# Fitting an antibody to the FDX-ACB domain

How does an antibody grip a surface where oily side chains lie among charged groups and exposed backbone? It must bury the nonpolar parts while giving the polar ones either a partner or access to water. That is the problem at this site on the FDX-ACB domain of the phenylalanine--tRNA ligase beta subunit from Mesoplasma florum.

Target sequence: SKFQKSTRDISFELSNDVNFDTIVKAMLKDLNYLTNYKVIDKYSDEQMDKENISSLTVKLSFNSLDHQLTEKEINDDFEKILNNLKELKVKVR

Starting antibody Fv: VH: QVQLVQSGAEVKKPGASVKVSCKAFGYTFTSGFMHWVRQAPGQGLEWVGWINPKGGGANYAQKFQGRVTMTRDTSISTAYMELSRLRSDDTAVYYCARLLDPFPDHLIWGQGTMVTVSS VL: DIQMTQSPSSVSASVGDRVTIACRASESIFKLLNWYQQRPGKAPQLLIYAASSLASGVPSRFSGSGSGTDFTLTINSLQPEDFATYYCQQLLTPPFTFGGGTKLEIK

Here is the predicted structure of the unmutated complex.
Amino acid sequence: SKFQKSTRDISFELSNDVNFDTIVKAMLKDLNYLTNYKVIDKYSDEQMDKENISSLTVKLSFNSLDHQLTEKEINDDFEKILNNLKELKVKVR
Amino acid sequence: QVQLVQSGAEVKKPGASVKVSCKAFGYTFTSGFMHWVRQAPGQGLEWVGWINPKGGGANYAQKFQGRVTMTRDTSISTAYMELSRLRSDDTAVYYCARLLDPFPDHLIWGQGTMVTVSS
Amino acid sequence: DIQMTQSPSSVSASVGDRVTIACRASESIFKLLNWYQQRPGKAPQLLIYAASSLASGVPSRFSGSGSGTDFTLTINSLQPEDFATYYCQQLLTPPFTFGGGTKLEIK
């Protein structure tokens, strides 16, 4: 692509009861400009294990075929991801 | 009823380009990514890339970066993969597929398109 | 990139046998793994998704297990129509890489 990609990181805590497969499917739902994502950090410590939670950080990449994305276009997709995760037991940071 | 129908077989010379089409039926074309996968004769499956049909942005495996272009026409529910500067080792069956979707009945493959590159 | 290693590369077995195929990821992919069956001359077909969920219409003699890096496809009571090549694929992140395949031959 001739256009520069844009990235955003999202971090969330999740109950170990929530299947990560479900989270991936939620992140991908109905997005206009998402083109790539990568889990870049997974964190847990003794206290978090006791609370049955984990923390994940995902780098999201956005681009389009025909134009340079605006901040609004990126933010609209990012808000969709946040809303899709709201339907799950997911605490976004 | 959900299916992906691909264009017919192609024979090309080295250095040429090929463009394979994939028409979607029975589901909302823009609801998820379209993947492209190839398989050389007697070999395994190799992921080529995917396209988000809404915005048209794509991500390609590094091996194909610079030689592959994925596009789509949402008005006819069709995805395309173009591979340029063809070499004999590009001879393969090329598949379009949906590989990641909340609805498992939408995880389907096209019938495949044989592309033969020979001098 | 996440490397997917399948073993064995081929297996020969008799009807009625139990066959186990292994797939190992180079890093954790959680349960984001699909198994496919490919019969000669045909497109691959989904067999198992999310490591252990059977696709619609797939016989119950097929099962999948595993999480993290180590996964198994099991075929109980092998049937003649199970002659095919089987592939695993990770679905965690692009590039969505496949295992090298396991060719199952029926004696």
């Amino acid at each position: 692509s001739k256009f520069q990609k844009s990235t955003r990181d999202i971090s969330f805590e999740l109950s170990n009861d929530v299947n990560f497969d479900t989270i991936v499917k939620a992140m991908l739902k109905d997005l206009n400009y998402l083109t790539n994502y990568k889990v870049i950090d997974k964190y847990s410590d003794e206290q978090m294990d006791k609370e049955n939670i984990s923390s994940l950080t995902v780098k999201l990449s956005f681009n389009s075929l025909d134009h340079q994305l605006t901040e609004k276009e990126i933010n609209d997709d990012f808000e969709k991801i946040l809303n899709n995760l709201k339907e799950l037991k997911v605490k976004v940071r | 009823q959900v299916q992906l129908v691909q264009s017919g077989a192609e024979v090309k010379k080295p250095g040429a380009s090929v463009k394979v089409s994939c028409k979607a039926f029975g589901y909302t074309f823009t609801s998820g990514f379209m993947h492209w996968v190839r398989q050389a004769p007697g070999q395994g499956l190799e992921w080529v890339g995917w396209i988000n049909p809404k915005g048209g942005g794509a991500n390609y495996a590094q091996k194909f970066q610079g030689r592959v272009t994925m596009t789509r026409d949402t008005s006819i529910s069709t995805a395309y993969m173009e591979l340029s500067r063809l070499r004999s080792d590009d001879t393969a069956v090329y598949y379009c597929a949906r590989l990641l979707d909340p609805f498992p009945d939408h995880l389907i493959w096209g019938q495949g398109t044989m592309v033969t590159v020979s001098s | 990139d996440i490397q997917m290693t399948q073993s064995p590369s081929s297996v020969s077995a008799s009807v009625g046998d139990r066959v186990t195929i292994a797939c190992r990821a180079s890093e954790s992919i959680f349960k984001l793994l699909n198994w496919y069956q490919q019969r000669p001359g045909k497109a691959p077909q989904l067999l198992i998704y999310a490591a252990s969920s059977l696709a619609s219409g797939v016989p119950s003699r097929f099962s999948g297990s595993g999480s993290g890096t180590d996964f198994t496809l099991t075929i109980n009571s092998l049937q003649p129509e199970d002659f095919a090549t089987y592939y695993c694929q990770q679905l965690l992140t692009p590039p969505f890489t496949f295992g090298g395949g396991t060719k199952l031959e029926i004696k």

All structures and binding outcomes here come from computation, and none has been measured. Binder residues carry H: (heavy chain) or L: (light chain), target residues have no prefix, and numbering is sequential along each chain. Each trial is compared with the incumbent, the best design so far.

## 1. What does H:G56→D do in CDR-H2?

The swap is predicted to be strongly deleterious. Glycine only grazes target L65, whereas aspartate presses against it, and H:N52 loses its hydrogen bond to the N32 backbone. A charge beside leucine may be costly, or the loop may need glycine's backbone freedom. The starting design stays.

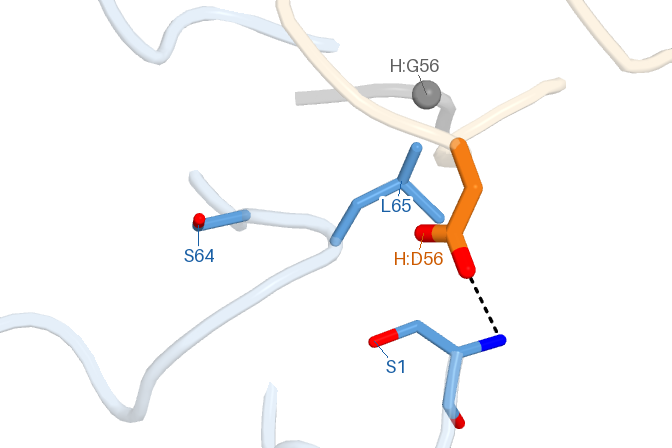
H:G56→D near S1, S64 and L65, with the old binder laid onto the new pose, the old residue gray, the new one orange and target residues blue. In every panel, a dashed line is a polar contact in that particular model; the discussion ignores those that don't recur across predictions.

## 2. Does L:L92→I matter in CDR-L3?

It is predicted to be neutral, so leucine stays. Isoleucine keeps the F20 contact and the backbone hydrogen bond to Y37 but gives up V39. New contacts may compensate: H:L100 meets K25, and the L:L91 backbone bonds to Y37.

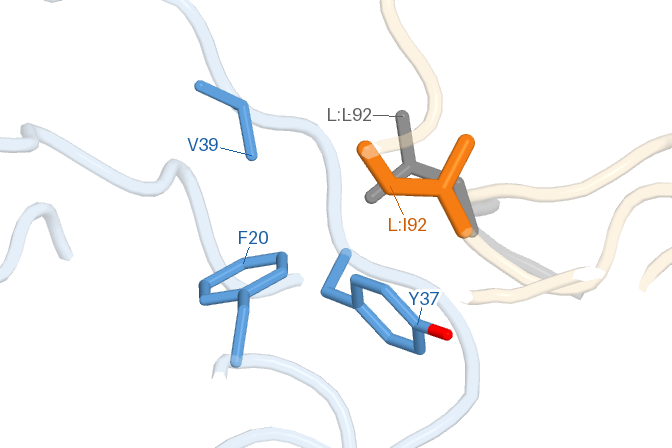
L:L92→I beside F20, Y37 and V39.

## 3. How does H:F33→L/H:N52→E/H:G56→L fare?

The calculation strongly disfavors the combination, and it is dropped. In the incumbent, H:F33 rests on L34, H:N52 hydrogen-bonds to the backbone of L31, N32 and L34, and H:G56 skims L65. Glutamate lacks asparagine's ability to donate hydrogen bonds, but the variant cannot be placed reliably and no single swap can be blamed.

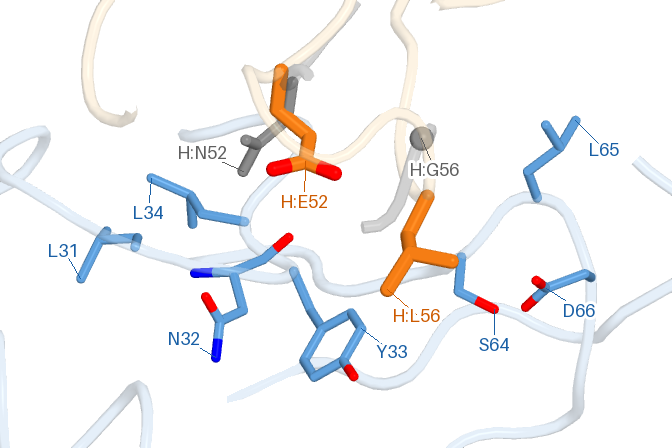
H:N52→E/H:G56→L laid onto the earlier design's pose, near L31, N32, L34 and L65.

## 4. What follows from H:G57→V?

This swap is expected to enhance affinity and gives a new incumbent. Glycine makes only glancing contact with T35, N63, S64 and L65, while valine sits against all of them and S1, probably filling vacant space. Nearby, H:F33 gains contact with T35 and H:W50 moves its hydrogen bond from the T35 backbone to N36. The gain comes despite lost bonds from H:N52 to N32 and from L:T93 to Y37.

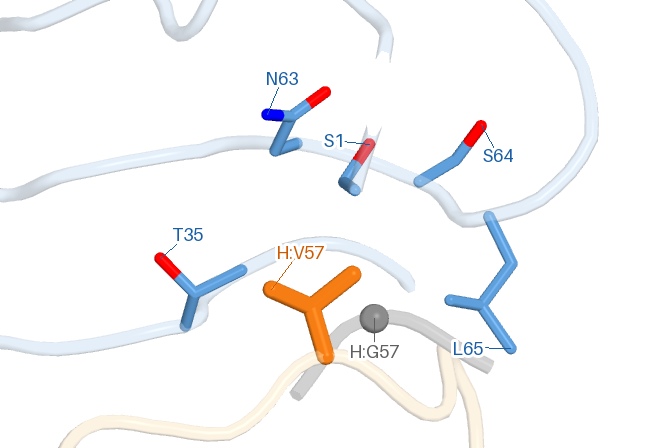
H:G57→V among S1, T35, N63, S64 and L65.

## 5. What happens with L:F30→E in CDR-L1?

The predicted effect is neutral, and phenylalanine is retained. Its ring lies against F20, K42, S54 and L56, whereas glutamate contacts L14 instead, and L:L32 loses V24. The contacts do not explain why so large a chemical change costs so little.

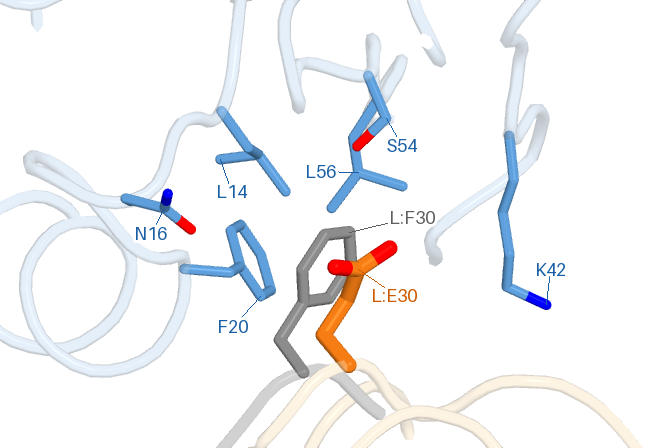
L:F30→E with L14, F20, K42, S54 and L56.

## 6. What does H:G55→A change?

Alanine is favored by the calculation and carried forward. The main-chain hydrogen bond with N32 survives, and the residue now also meets Y33. Burying the added methyl there plausibly outweighs losing the H:K54 bond to N32 and the L:F30 contact with F20.

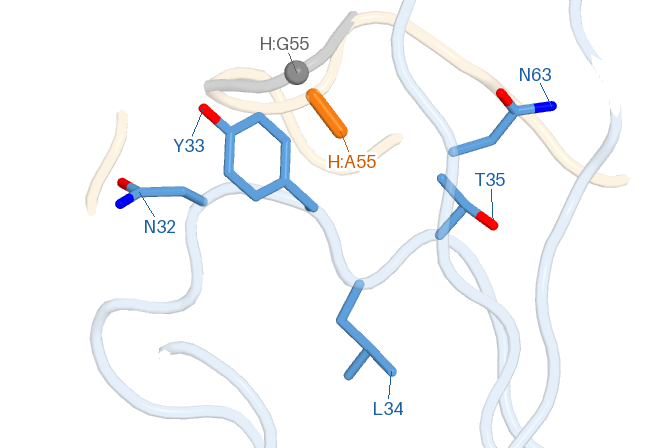
H:G55→A beside N32, Y33 and L34.

## 7. How does CDR-H3 respond to H:D101→Y?

Affinity is expected to stay about the same, so the incumbent stands. Aspartate bonds to K25 through its backbone, while tyrosine finds no lasting partner on the target. That bond seems to contribute little.

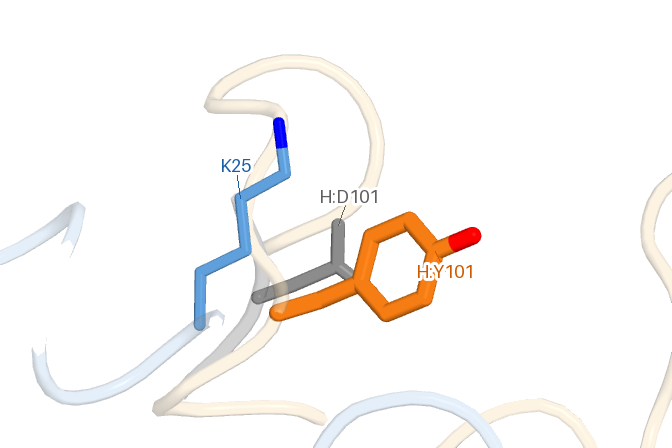
H:D101→Y with K25.

## 8. What comes of H:G56→F?

The swap is expected to reduce affinity and is set aside. The ring makes fuller contact with L65 than glycine does, but neighboring H:V57 loses S1. Since aspartate is also disfavored here, charge alone is an unlikely explanation. Limited room or a backbone shape suited to glycine would fit both results.

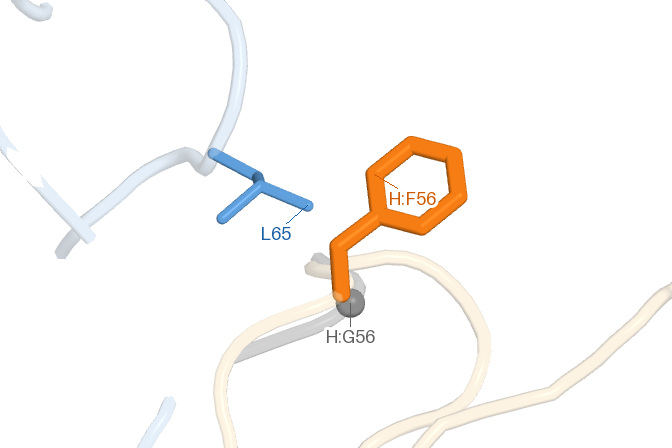
H:G56→F next to L65.

## 9. Does H:V57→I make a difference?

It is predicted to be neutral, and valine remains. Both side chains nestle against S1, T35, N63, S64 and L65. The extra carbon reaches no new partner, suggesting that valine already covers the useful surface.

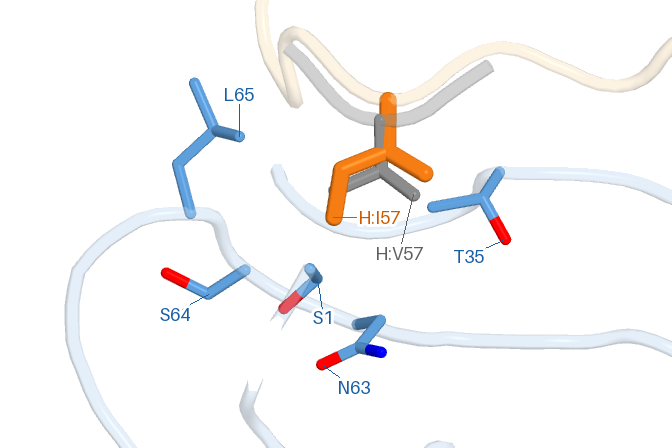
H:V57→I among S1, T35, N63, S64 and L65.

## 10. What is the effect of H:S31→R/H:F33→R/L:L32→D?

Together these swaps are predicted to be strongly deleterious, and none is kept. Beforehand, H:S31 brushes D30, H:F33 covers L34 and T35, and L:L32 lies against F20 and D21. Afterward, the binding geometry is too uncertain to read. Charging two nonpolar contact positions, one with an acid near D21, could be costly, though the swaps are not separated.

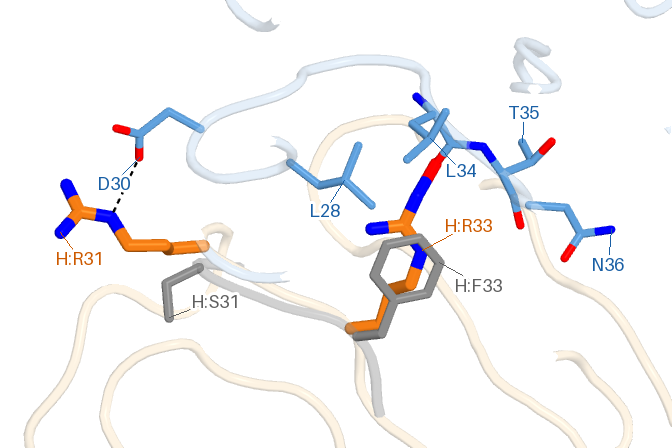
H:S31→R/H:F33→R with L28, D30, L34 and T35.

## 11. What does L:L92→W do?

Tryptophan is disfavored by the calculation, so leucine stays. The larger residue keeps F20, V39 and the backbone bond to Y37, and adds L56. However, K42 loses its salt bridge with L:E27 and its hydrogen bond to the L:S28 backbone. The bulky ring may gain contact at the expense of these polar neighbors.

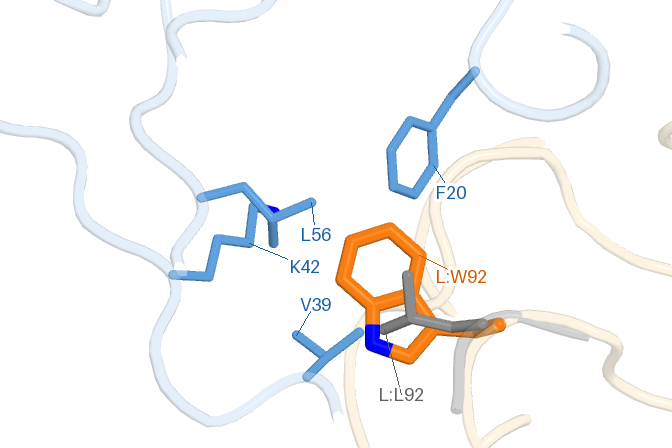
L:L92→W beside F20, V39, K42 and L56.

## 12. Where does H:F33→I/H:A55→N/L:L91→N lead?

The set is expected to reduce affinity sharply and is discarded. H:I33 only grazes L28, where phenylalanine covers L34 and T35. H:N55 bonds to the backbone of N32 and L34 but lacks alanine's Y33 contact. L:N91 trades a faint touch on Y37 for a hydrogen bond to D21.

Elsewhere, the bonds from H:W50 to N36 and from H:N52 to L31 disappear. The new polar contacts apparently cannot repay these losses, though each swap's share is unknown.

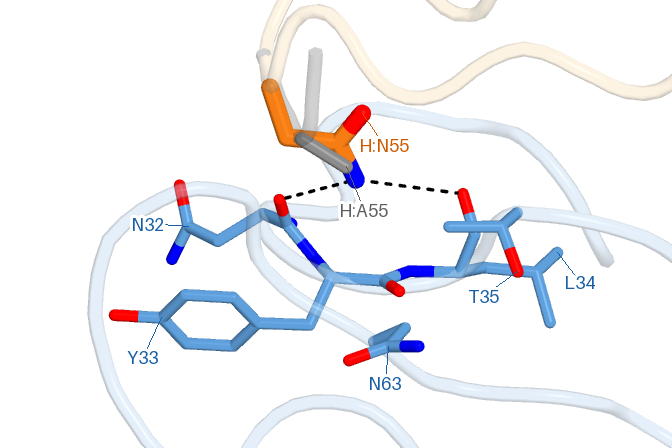
H:A55→N beside N32, Y33 and L34.

## 13. How does H:F103→D/H:L107→N/L:L32→V fare?

The combination is predicted to be beneficial and becomes the incumbent. Contacts at the swapped positions hardly change: H:D103, like phenylalanine, has no consistent partner, H:N107 still skims K25, and L:V32 still meets F20 and D21.

Around them, H:S31 gains a main-chain hydrogen bond with D30 and H:P102 reaches K29, while H:D101 loses its bond to K25 and L:F30 loses L14. The loops may settle more favorably, but no one swap can take the credit.

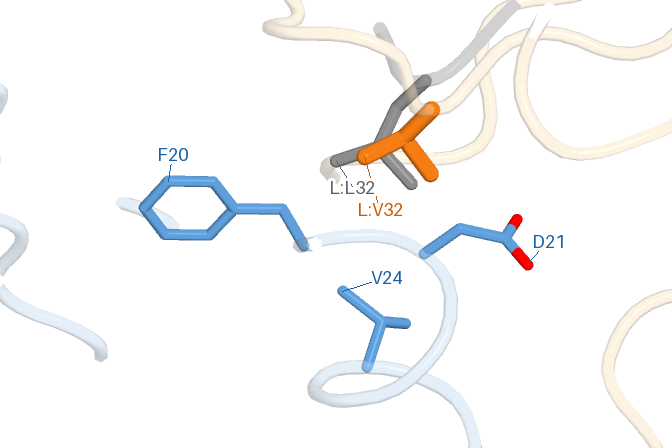
L:L32→V with F20, D21 and V24.

## 14. Does L:F30→Y matter?

The prediction is neutral, leaving phenylalanine in place. Tyrosine keeps F20, K42 and L56 but loses S54, while H:N59 gains a bond to the T35 backbone. Together with the glutamate result, this suggests a tolerant position.

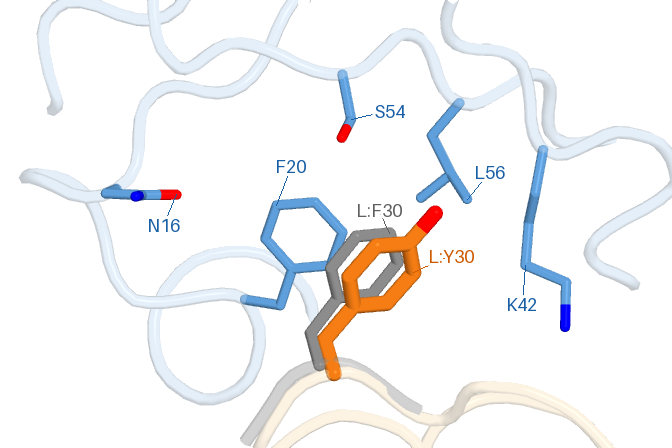
L:F30→Y near F20, K42, S54 and L56.

## 15. What results from H:K54→Y/H:G56→L/H:D101→Q?

These swaps are disfavored by the calculation, and the incumbent holds. H:Y54 touches N32 without the hydrogen bond that lysine makes in this incumbent. H:L56 leans on L65 while H:V57 loses S1, echoing trial 8. H:Q101 merely brushes K25, giving up aspartate's salt bridge with K29, and the H:S31 bond to D30 also goes. Any of these changes could contribute.

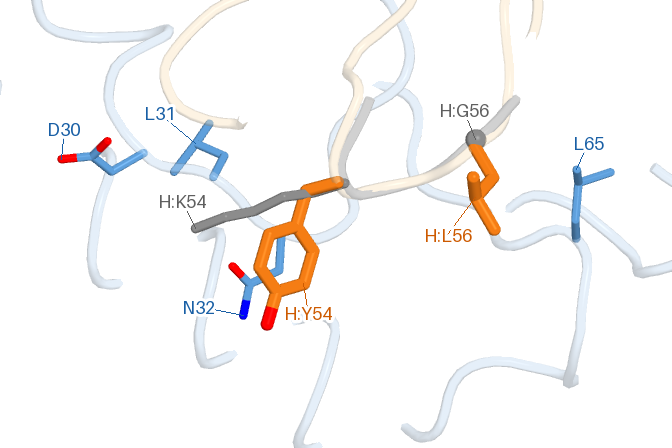
H:K54→Y/H:G56→L with D30, L31, N32 and L65.

## Which design ranks best overall?

The incumbent from trial 13 does, and the calculation favors it over the start by a large margin. It carries H:G55→A/H:G57→V/H:F103→D/H:L107→N/L:L32→V, and its interface is modelled with confidence.

Final sequence: VH: QVQLVQSGAEVKKPGASVKVSCKAFGYTFTSGFMHWVRQAPGQGLEWVGWINPKAGVANYAQKFQGRVTMTRDTSISTAYMELSRLRSDDTAVYYCARLLDPDPDHNIWGQGTMVTVSS VL: DIQMTQSPSSVSASVGDRVTIACRASESIFKVLNWYQQRPGKAPQLLIYAASSLASGVPSRFSGSGSGTDFTLTINSLQPEDFATYYCQQLLTPPFTFGGGTKLEIK

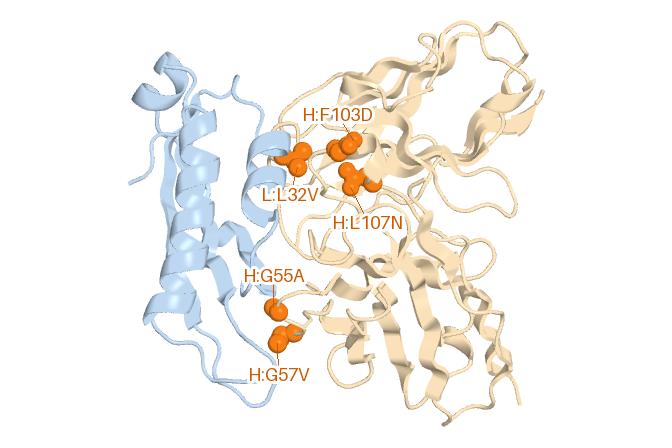
The whole final complex, with the target pale blue, the binder pale orange and side chains that differ from the start as orange spheres.

## What does this target want from a binder?

The predictions favor a closely fitted CDR-H2: alanine at H:55 against Y33, glycine at H:56, and valine or isoleucine at H:57 against T35 and N63 to L65. The best model also sets aromatic H:F33 and H:W50 against L28 and the L34 to Y37 stretch, with the H:N52 amide bonding to target backbone. No trial isolates these last three binder residues.

On the light chain, medium-sized aliphatic residues appear to suit L:32 and L:92, near F20 and V39, while L:30 is permissive. Acidic H:D101 and L:E27 pair with K29 and K42 in the best model. Polar residues at H:103 and H:107 are favored as a package with L:V32.

The calculations argue against a side chain at H:56, tryptophan at L:92, and combinations that strip away the H:F33 ring while adding polar or charged groups to the interface.